# Side Chain by Side Chain: A Minibinder for a Campylobacter DUF4917 Protein

A phenylalanine marked this site on a DUF4917 family protein from *Campylobacter*. Its ring projected from a target strand toward the second helix of a 63-residue minibinder, while the binder's own strand paired with target strands through backbone hydrogen bonds. All structures and binding outcomes here were predicted by computer, and none was measured.

Target sequence: MIKTISKYITEEYYERIFFKMNDKNQLLTYEDIKRKMTMLSQKNNVLLLGNGFSIAYEANFSFENLINNMNKNDNIINNLFSKLELTNSHDIEEIMKHLEISQRVLECFDFNDKSSIVEEYKIKLKEEFIKIIREKHPKFLDEKSSTAIEFIESYSNIFTLNYDLLLYWLIMEYNKQAKDDKRKKYCDGFFKKDSSLIFQKDYRDKNFFFLHGALHLFEIDNKLIKIRNKDKAILDQIIQQIDNKNYPVCFRWRF

Starting binder: GEGEDFNIVVLVAPGYNLEGMIETPQELADDIDDPRIKAILLLQVEAVEILLAEQRREEARRQ

Here is the predicted structure of the unmutated complex.
Amino acid sequence: MIKTISKYITEEYYERIFFKMNDKNQLLTYEDIKRKMTMLSQKNNVLLLGNGFSIAYEANFSFENLINNMNKNDNIINNLFSKLELTNSHDIEEIMKHLEISQRVLECFDFNDKSSIVEEYKIKLKEEFIKIIREKHPKFLDEKSSTAIEFIESYSNIFTLNYDLLLYWLIMEYNKQAKDDKRKKYCDGFFKKDSSLIFQKDYRDKNFFFLHGALHLFEIDNKLIKIRNKDKAILDQIIQQIDNKNYPVCFRWRF
Amino acid sequence: GEGEDFNIVVLVAPGYNLEGMIETPQELADDIDDPRIKAILLLQVEAVEILLAEQRREEARRQ
């Protein structure tokens, strides 16, 4: 069981695992970390995840992999990914920011025809992203989820730089099991208010955090709102929101 | 408040943009009132800074 997650986390996509306990800094193998975490109080264990976690589990969860698989046959779209000197070659949020700023500049020069063309390409990028999510993103967790849950449950506070649904789904599955076993659940700070789940910065014993936003988090009317993971349709709900021009916070094209 | 011994595990690939992993936790820590969560966020910043320093030393050796 645990061997599968070790392979995905440490051997192919994470060459180094940093462990800090007080004034000791150590680079340890995954098996050493697992052994140490089992002997330590979960209350004091913190986990920080990068994109390798999702790639190790299933590449099609990874935002980078999804973006790399987008159709870029259009010359202008290809130029947006290759010629803007992006911080990361898959950073569609950075592209959208450039397009938004360029529209405002073009309008200042009264180049409104060209500003409209930029708007058309913003829409085209969104449509290609929706298409790749619909075609490639997993629709549900698989049997590897039990191993991944066992790995993450050793930590009381989990932080991720990833935008994808993997951590969210793993935690929701953990929380269902925890309810049945009367164990404490992980909290993301979203609470029900007027039939919506709104972020309120109310933290608990176990927490998880999306440091750079996520596909299931939206800013609507200056409130951070989470799409509920009530059934297996969350991916369809995300796509529906994007079709309705509500974008995940990881798609920040405003300034 | 007596949880002075936090253990942090950071799972990142070599060469990942570690500077991006510092700014947001620092900003969030400034905005958080819960002292336990604030301490954990600052521990994360410290851990990433150590990894960043290691990354920069490796890059200097290759030049």
């Amino acid at each position: 069981m645990i061997k599968t997650i070790s392979k995905y986390i440490t051997e192919e996509y994470y060459e180094r695992i940093f462990f800090k306990m007080n004034d000791k800094n150590q680079l340890l193998t995954y098996e050493d970390i697992k052994r140490k975490m089992t002997m330590l109080s979960q209350k004091n264990n913190v986990l920080l995840l990068g994109n390798g976690f999702s790639i190790a589990y299933e590449a099609n969860f990874s935002f980078e992999n999804l973006i790399n698989n987008m159709n870029k046959n259009d010359n202008i779209i290809n130029n947006l990914f290759s010629k803007l000197e992006l911080t990361n070659s898959h950073d569609i949020e950075e592209i959208m920011k450039h397009l938004e700023i360029s529209q405002r500049v073009l309008e200042c020069f009264d180049f409104n025809d060209k500003s409209s063309i930029v708007e058309e390409y913003k829409i085209k990028l969104k449509e290609e992203f929706i298409k790749i999510i619909r075609e490639k993103h997993p629709k549900f967790l698989d049997e590897k989820s039990s191993t991944a849950i066992e790995f993450i449950e050793s930590y009381s506070n989990i932080f991720t730089l990833n935008y994808d649904l993997l951590l969210y789904w793993l935690i929701m599955e953990y929380n269902k099991q925890a309810k049945d076993d009367k164990r404490k659940k992980y909290c993301d700070g979203f609470f029900k208010k007027d039939s919506s789940l709104i972020f309120q910065k109310d933290y608990r014993d176990k927490n998880f955090f999306f440091l750079h936003g996520a596909l299931h988090l939206f800013e609507i009317d200056n409130k951070l709102i989470k799409i509920r993971n009530k059934d297996k349709a969350i991916l369809d709900q995300i796509i529906q929101q994007i079709d309705n021009k509500n974008y995940p916070v990881c798609f920040r094209w405003r300034f | 408040g007596e949880g002075e011994d936090f253990n942090i595990v950071v799972l990142v690939a070599p060469g990942y943009n570690l500077e991006g992993m510092i700014e947001t936790p620092q900003e969030l820590a400034d905005d958080i009132d819960d002292p336990r969560i604030k301490a954990i966020l600052l521990l994360q910043v410290e851990a990433v800074e150590i990894l960043l320093a290691e990354q920069r030393r490796e890059e200097a050796r290759r030049q």

Each mutant was compared with the parent sequence, meaning the best design up to that point. Mutations always refer to the binder.

## 1. Ile40→Val

Predicted binding for the Ile40→Val mutant seemed weaker than for the parent sequence, which was kept. Ile40, in the second helix, had rested against target Val46, Asn157 and Phe159. Valine is one carbon smaller and may have underfilled that space, although the mutant could not be placed reliably on the target.

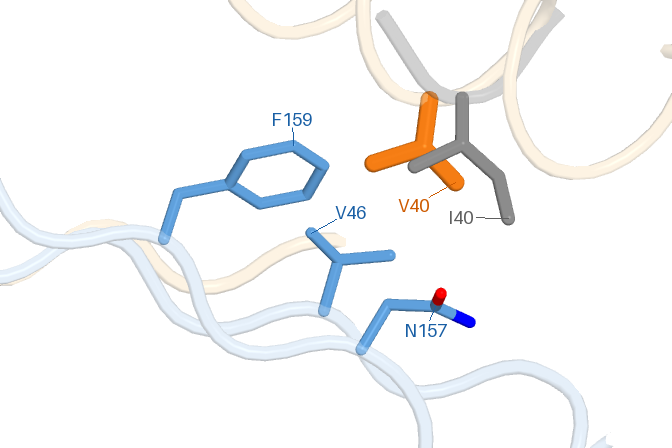
Ile40→Val laid onto the parent's pose, with the old side chain gray, the new one orange, and target Val46, Asn157 and Phe159 blue. In every panel, a dashed line is a polar contact in that particular model; the text follows the consensus of the predictions, so the two can differ.

## 2. Val10→Tyr + Thr24→Tyr

Val10→Tyr + Thr24→Tyr was worth a look because it impaired predicted binding. On the binder strand, Val10 had paired with the backbone of target Phe18 and touched both Phe18 and Leu48. Thr24, in the first helix, had met target Leu211. Either bulky tyrosine could have crowded the interface, but no dependable pose emerged, and the pair was dropped.

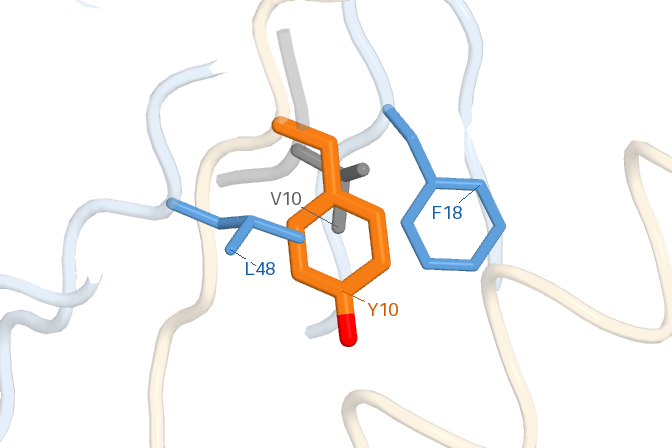
Val10→Tyr beside target Phe18 and Leu48.

## 3. Ile8→Gln

Computed affinity following Ile8→Gln turned out lower, so isoleucine stayed. This strand residue had formed a backbone hydrogen bond with target Lys20 and lain against Lys20 and Val46. The mutant's placement was uncertain, but glutamine is more polar and less inclined to form strands, and either property might have mattered.

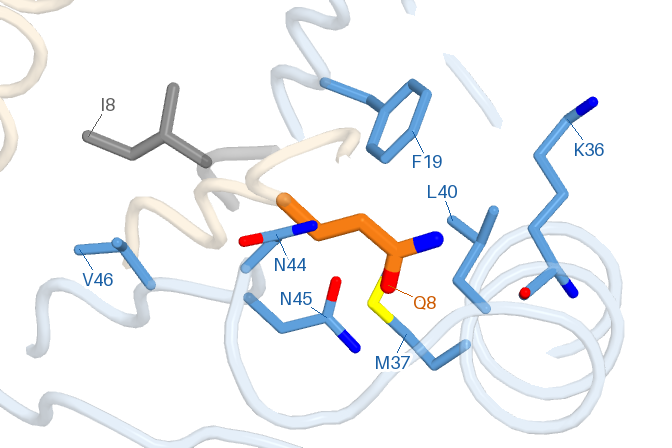
Ile8→Gln laid onto the parent's pose, with target residues including Phe19, Asn45 and Val46.

## 4. Leu41→Ile

As a result of Leu41→Ile, predicted affinity decreased, and the mutant was set aside. Leu41, in the second helix, had contacted target Phe159. Isoleucine is the same size but branches nearer the backbone, which may have suited the helix or the neighboring ring less well. No trustworthy pose was available to check this.

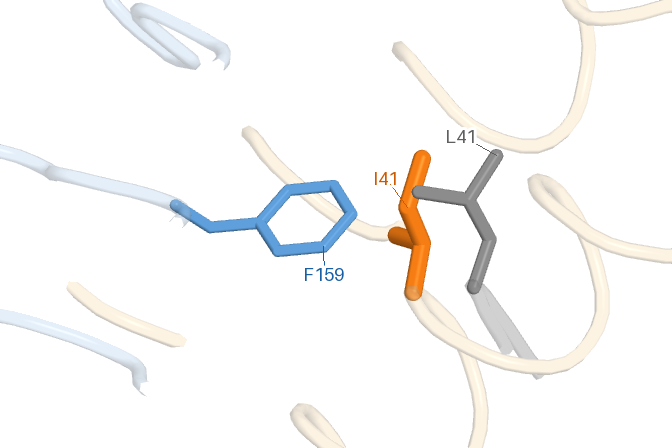
Leu41→Ile next to target Phe159.

## 5. Asp5→Glu

Asp5→Glu was expected to strengthen the complex, and it entered the parent sequence. In the loop before the binder strand, Asp5 had only grazed target Asn22 and Asn44. Glu5 lay against Asn22 and hydrogen-bonded to it, plausibly because its extra methylene lengthened its reach. Elsewhere, binder Asp34 gained contact with target Tyr203, while binder Leu11 exchanged target Leu47 for Phe53.

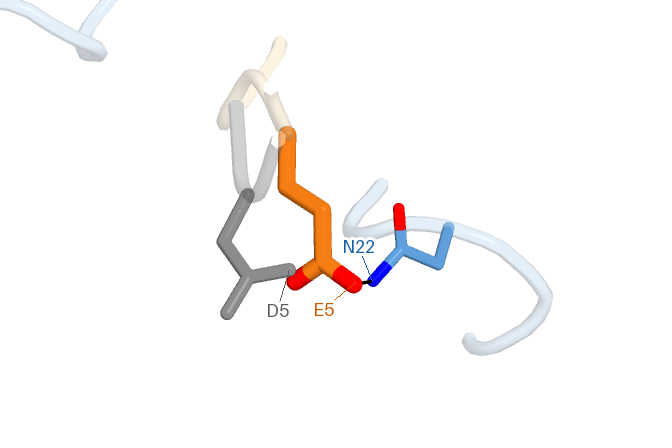
Asp5→Glu with target Asn22.

## 6. Ile40→Glu

Had Ile40→Glu been adopted, the target would have been held far more weakly, according to the prediction. The mutant had no reliable pose, but isoleucine had occupied a largely nonpolar patch formed by target Val46, Asn157 and Phe159. Burying a carboxylate strips away its water, a likely reason for so large a penalty.

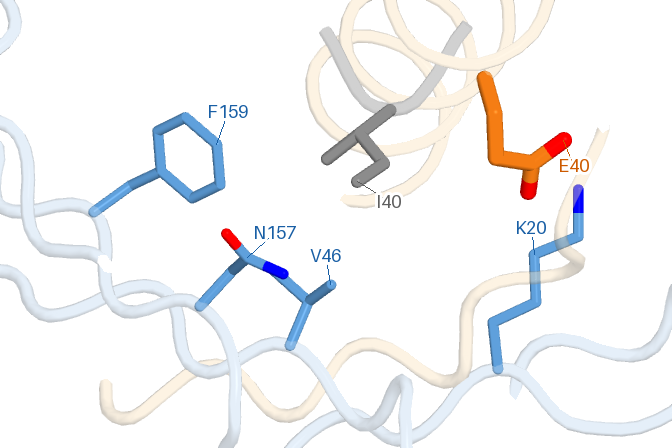
Ile40→Glu among target Lys20, Val46, Asn157 and Phe159.

## 7. Val9→Ile + Leu11→Val

Modelled binding for Val9→Ile + Leu11→Val seemed weaker than for the parent sequence, so the pair was rejected. Both strand positions kept their backbone hydrogen bonds. However, position 9 lost target Phe19 and Ile33, and position 11 lost target Tyr14, Ile17 and Phe151 while gaining Tyr8. The binder shifted, breaking its backbone pairing with target Phe18 and Lys20. That disruption may explain the decline, though neither mutation could be singled out.

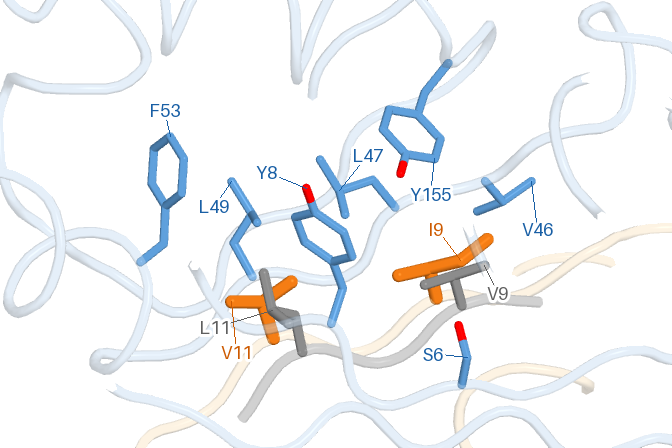
Val9→Ile + Leu11→Val with target residues including Leu47, Leu49, Phe53 and Tyr155.

## 8. Tyr16→Glu

Tyr16→Glu merited attention because it improved predicted binding, and it was carried forward. The loop tyrosine had simply leaned on target Asn51. Glutamate touched target Gly50 and Asn51 and hydrogen-bonded to the backbone of Asn51 and Gly52. Carboxylates are good partners for backbone NH groups, which probably helped here. The binder also moved, and its Ile8 lost a backbone bond to target Lys20.

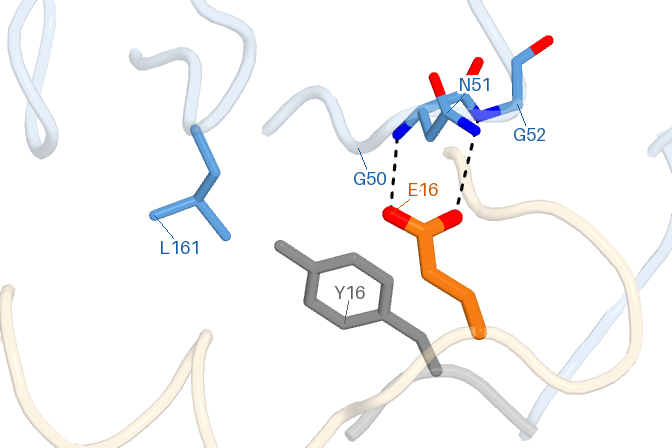
Tyr16→Glu near target Gly50, Asn51, Gly52 and Leu161.

## 9. Leu11→Ile + Val48→Glu

Predicted affinity following Leu11→Ile + Val48→Glu turned out far lower, and neither mutation was kept. Binder Leu11 had paired with the backbone of target Leu48 and Gly50 and touched Leu49 and Phe151. Binder Val48, in the second helix, had only skimmed target Leu48. Altered branching on the strand or a charge near that leucine could have been responsible, but the pose was too uncertain to say.

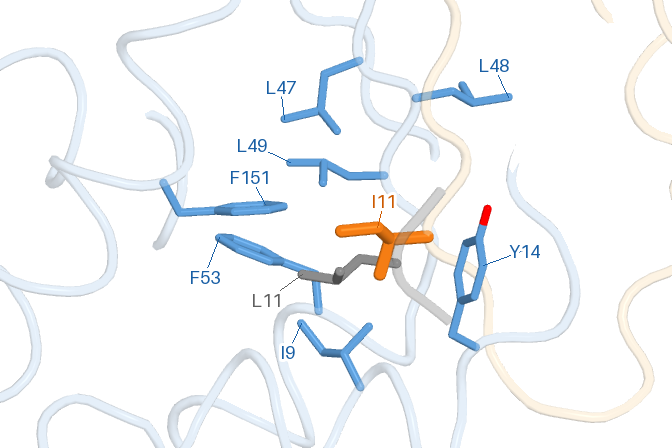
Leu11→Ile with target residues including Leu48, Leu49, Phe53 and Phe151.

## 10. Glu4→Asp + Asn7→Val

With Glu4→Asp + Asn7→Val, computed affinity decreased, leaving the parent sequence in place. Loop position 4 was peripheral in both versions. On the strand, Val7 retained backbone bonds to target Asn44 and Val46 and met Phe19, Ile33 and Met37, but it lacked asparagine's hydrogen bond to target Asn45. Binder Ile8 also lost contact with target Val46. These losses offered a plausible explanation, although the two mutations were not tested separately.

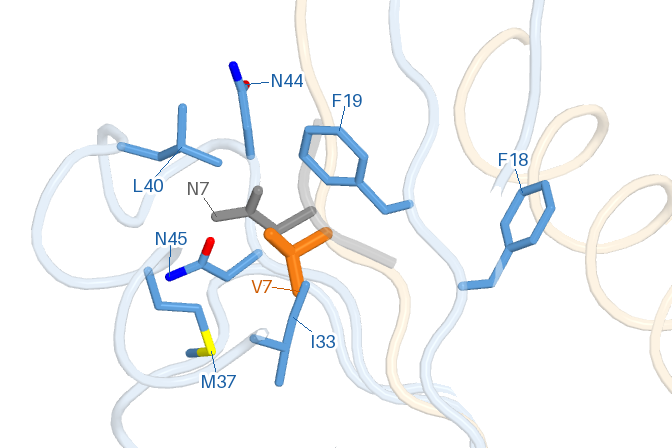
Asn7→Val with target residues including Phe19, Ile33, Met37 and Asn45.

## 11. Glu46→Thr + Leu51→Tyr

Glu46→Thr + Leu51→Tyr was expected to weaken the complex and went no further. Both positions lay in the second helix. Glu46 had touched target Phe19 and hydrogen-bonded to Asn25, whereas the shorter threonine scarcely reached Asn25. Position 51 traded target Ile17 for Glu15. Losing either the polar link or the hydrophobic contact could have been costly.

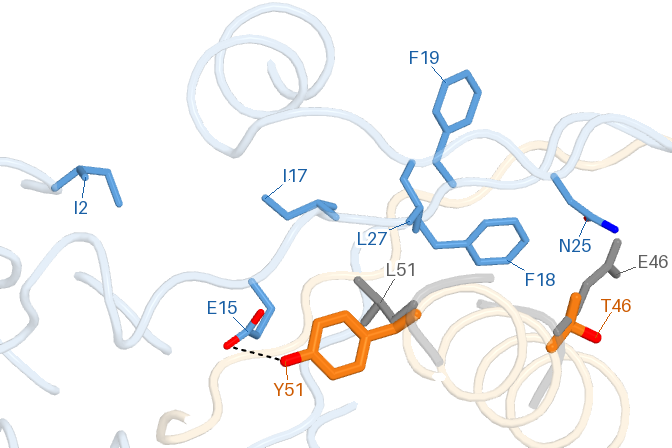
Glu46→Thr + Leu51→Tyr with target residues including Glu15, Ile17, Phe19 and Asn25.

## 12. Leu11→Val + Leu28→Ala

With Leu11→Val + Leu28→Ala in place, the target was predicted to be held more tightly, and both mutations were retained. Val11 preserved its backbone bonds and its contacts with target Leu49 and Phe151, adding Ile17 and Phe53. Binder Ile8 regained its backbone bond to target Lys20. Position 28, in the first helix, only brushed target Leu211 before and after.

Leu11→Val had also appeared in the weaker mutant 7, with a different partner mutation and parent sequence. The contrast showed why a double mutant cannot settle the value of either half.

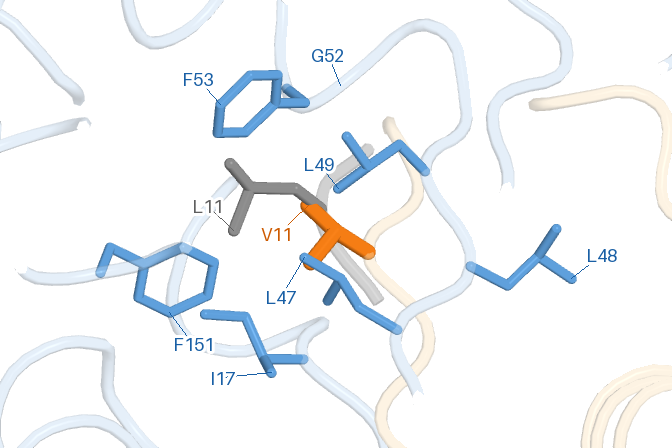
Leu11→Val with target residues including Ile17, Leu49, Phe53 and Phe151.

## 13. Ile40→Phe

Computed binding for Ile40→Phe seemed far weaker than for the parent sequence, so isoleucine remained. The ring still met target Val46 and Phe159 and also reached Asn157, but the binder shifted. Its strand lost the backbone bond to target Lys20 and contacts with Phe19 and Met37. Together with the valine and glutamate mutants, this suggested a nonpolar space with little tolerance for a change in size.

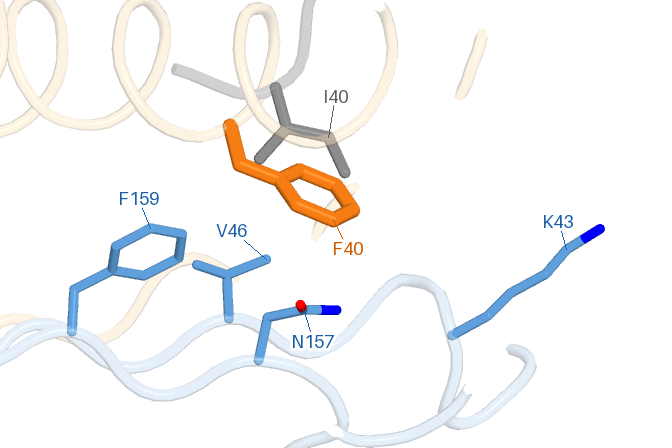
Ile40→Phe among target Lys43, Val46, Asn157 and Phe159.

## 14. Arg36→Met

Arg36→Met deserved a look because it impaired modelled binding, and arginine was kept. From the second helix, Arg36 had hydrogen-bonded to the backbone of target Lys43. Methionine cannot donate such a bond and found no lasting contact, which probably accounted for the decline. Binder Glu5 also lost its backbone bond to target Asn44.

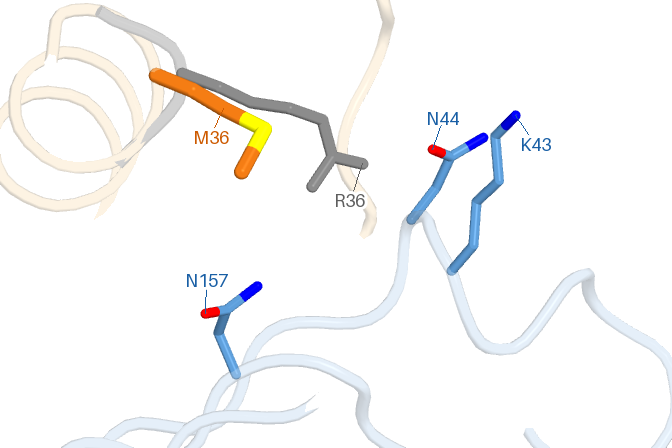
Arg36→Met near target Lys43, Asn44 and Asn157.

## 15. Ile32→Glu + Gln44→Leu

Predicted affinity following Ile32→Glu + Gln44→Leu turned out higher, and both joined the parent sequence. Loop residue Ile32 had hardly reached target Tyr203, whereas Glu32 lay against it, hydrogen-bonded to it and formed a salt bridge with target Lys201. In the second helix, Leu44 kept target Leu48 and Phe159 but gave up Val46 and glutamine's bond to the Leu47 backbone. Binder Ile8 switched its backbone pairing from target Lys20 to Phe18.

Each new side chain appeared to suit its surroundings, one polar and one hydrophobic, but their contributions could not be separated.

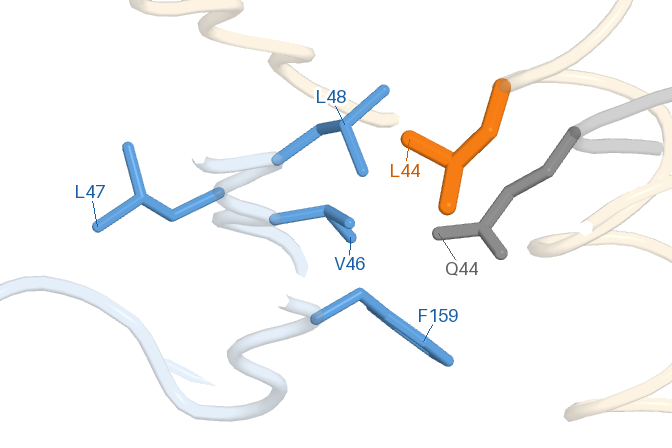
Gln44→Leu beside target Val46, Leu47, Leu48 and Phe159.

## 16. Met21→Phe

As a result of Met21→Phe, modelled affinity decreased, and the mutation was discarded. Met21, in the first helix, had touched target Leu48 and Leu161. Phenylalanine kept Leu161 but exchanged Leu48 for Gly50. A flexible chain may have fitted between the two leucines better than a rigid ring did.

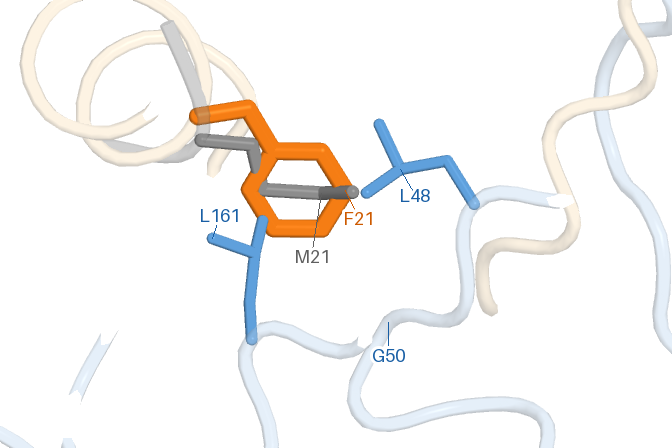
Met21→Phe with target Leu48, Gly50 and Leu161.

## 17. Ile37→Phe

Ile37→Phe was expected to leave the complex about as strong as before, so the parent sequence stood. This second-helix position retained target Tyr203 and Phe209 and added Asn157, while binder Ile8 lost its backbone bond to target Phe18. There was apparently room for a ring, with gains and losses perhaps cancelling.

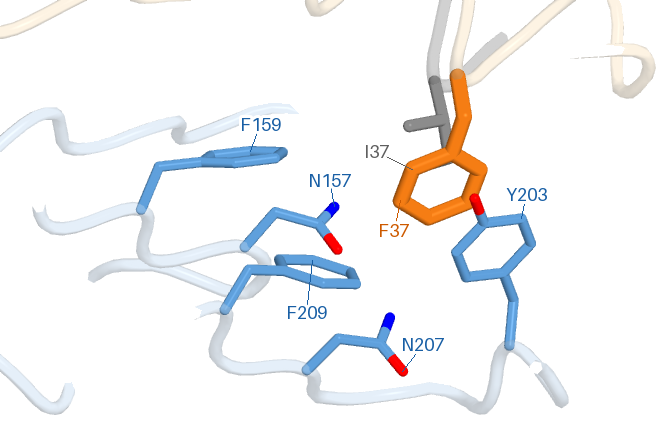
Ile37→Phe with target residues including Asn157, Tyr203 and Phe209.

## The resulting design

The best sequence overall: GEGEEFNIVVVVAPGENLEGMIETPQEAADDEDDPRIKAILLLLVEAVEILLAEQRREEARRQ

It carried Asp5→Glu + Leu11→Val + Tyr16→Glu + Leu28→Ala + Ile32→Glu + Gln44→Leu. Its predicted binding was far better than that of the starting binder, and its interface was modelled with confidence.

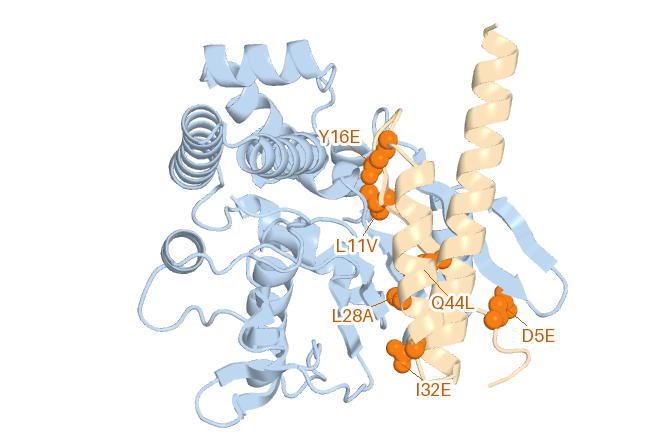
The whole final complex, with the target pale blue, the binder pale orange and side chains that differ from the start as orange spheres.

## What the predictions favored

The favored binder paired its strand, at positions 7 to 11, with the target backbone from Asn44 to Gly50. Asn7 supplied a hydrogen bond to target Asn45, followed by branched hydrophobic residues: isoleucine at 8 and valines at 9 to 11.

Nonpolar helix side chains covered target Val46, Leu48, Phe159 and Leu161. Isoleucine was preferred at binder position 40, leucine at 41 and methionine at 21, while leucine at 44 arrived as half of a favorable pair. Position 37 accepted either isoleucine or phenylalanine.

Around this core, the predictions favored polar side chains with a partner in reach: glutamate at 5, glutamate at 16 for the backbone of target Asn51 and Gly52, and arginine at 36 for that of target Lys43. Paired mutations gave more tentative support to glutamate at 32 and 46.

The clearest things to avoid were a negative charge or an aromatic ring at position 40, and the combination Leu11→Ile + Val48→Glu. Smaller predicted penalties followed shrinking position 40, making position 8 polar, reshaping 21 or 41, or removing the hydrogen-bond donor at 36.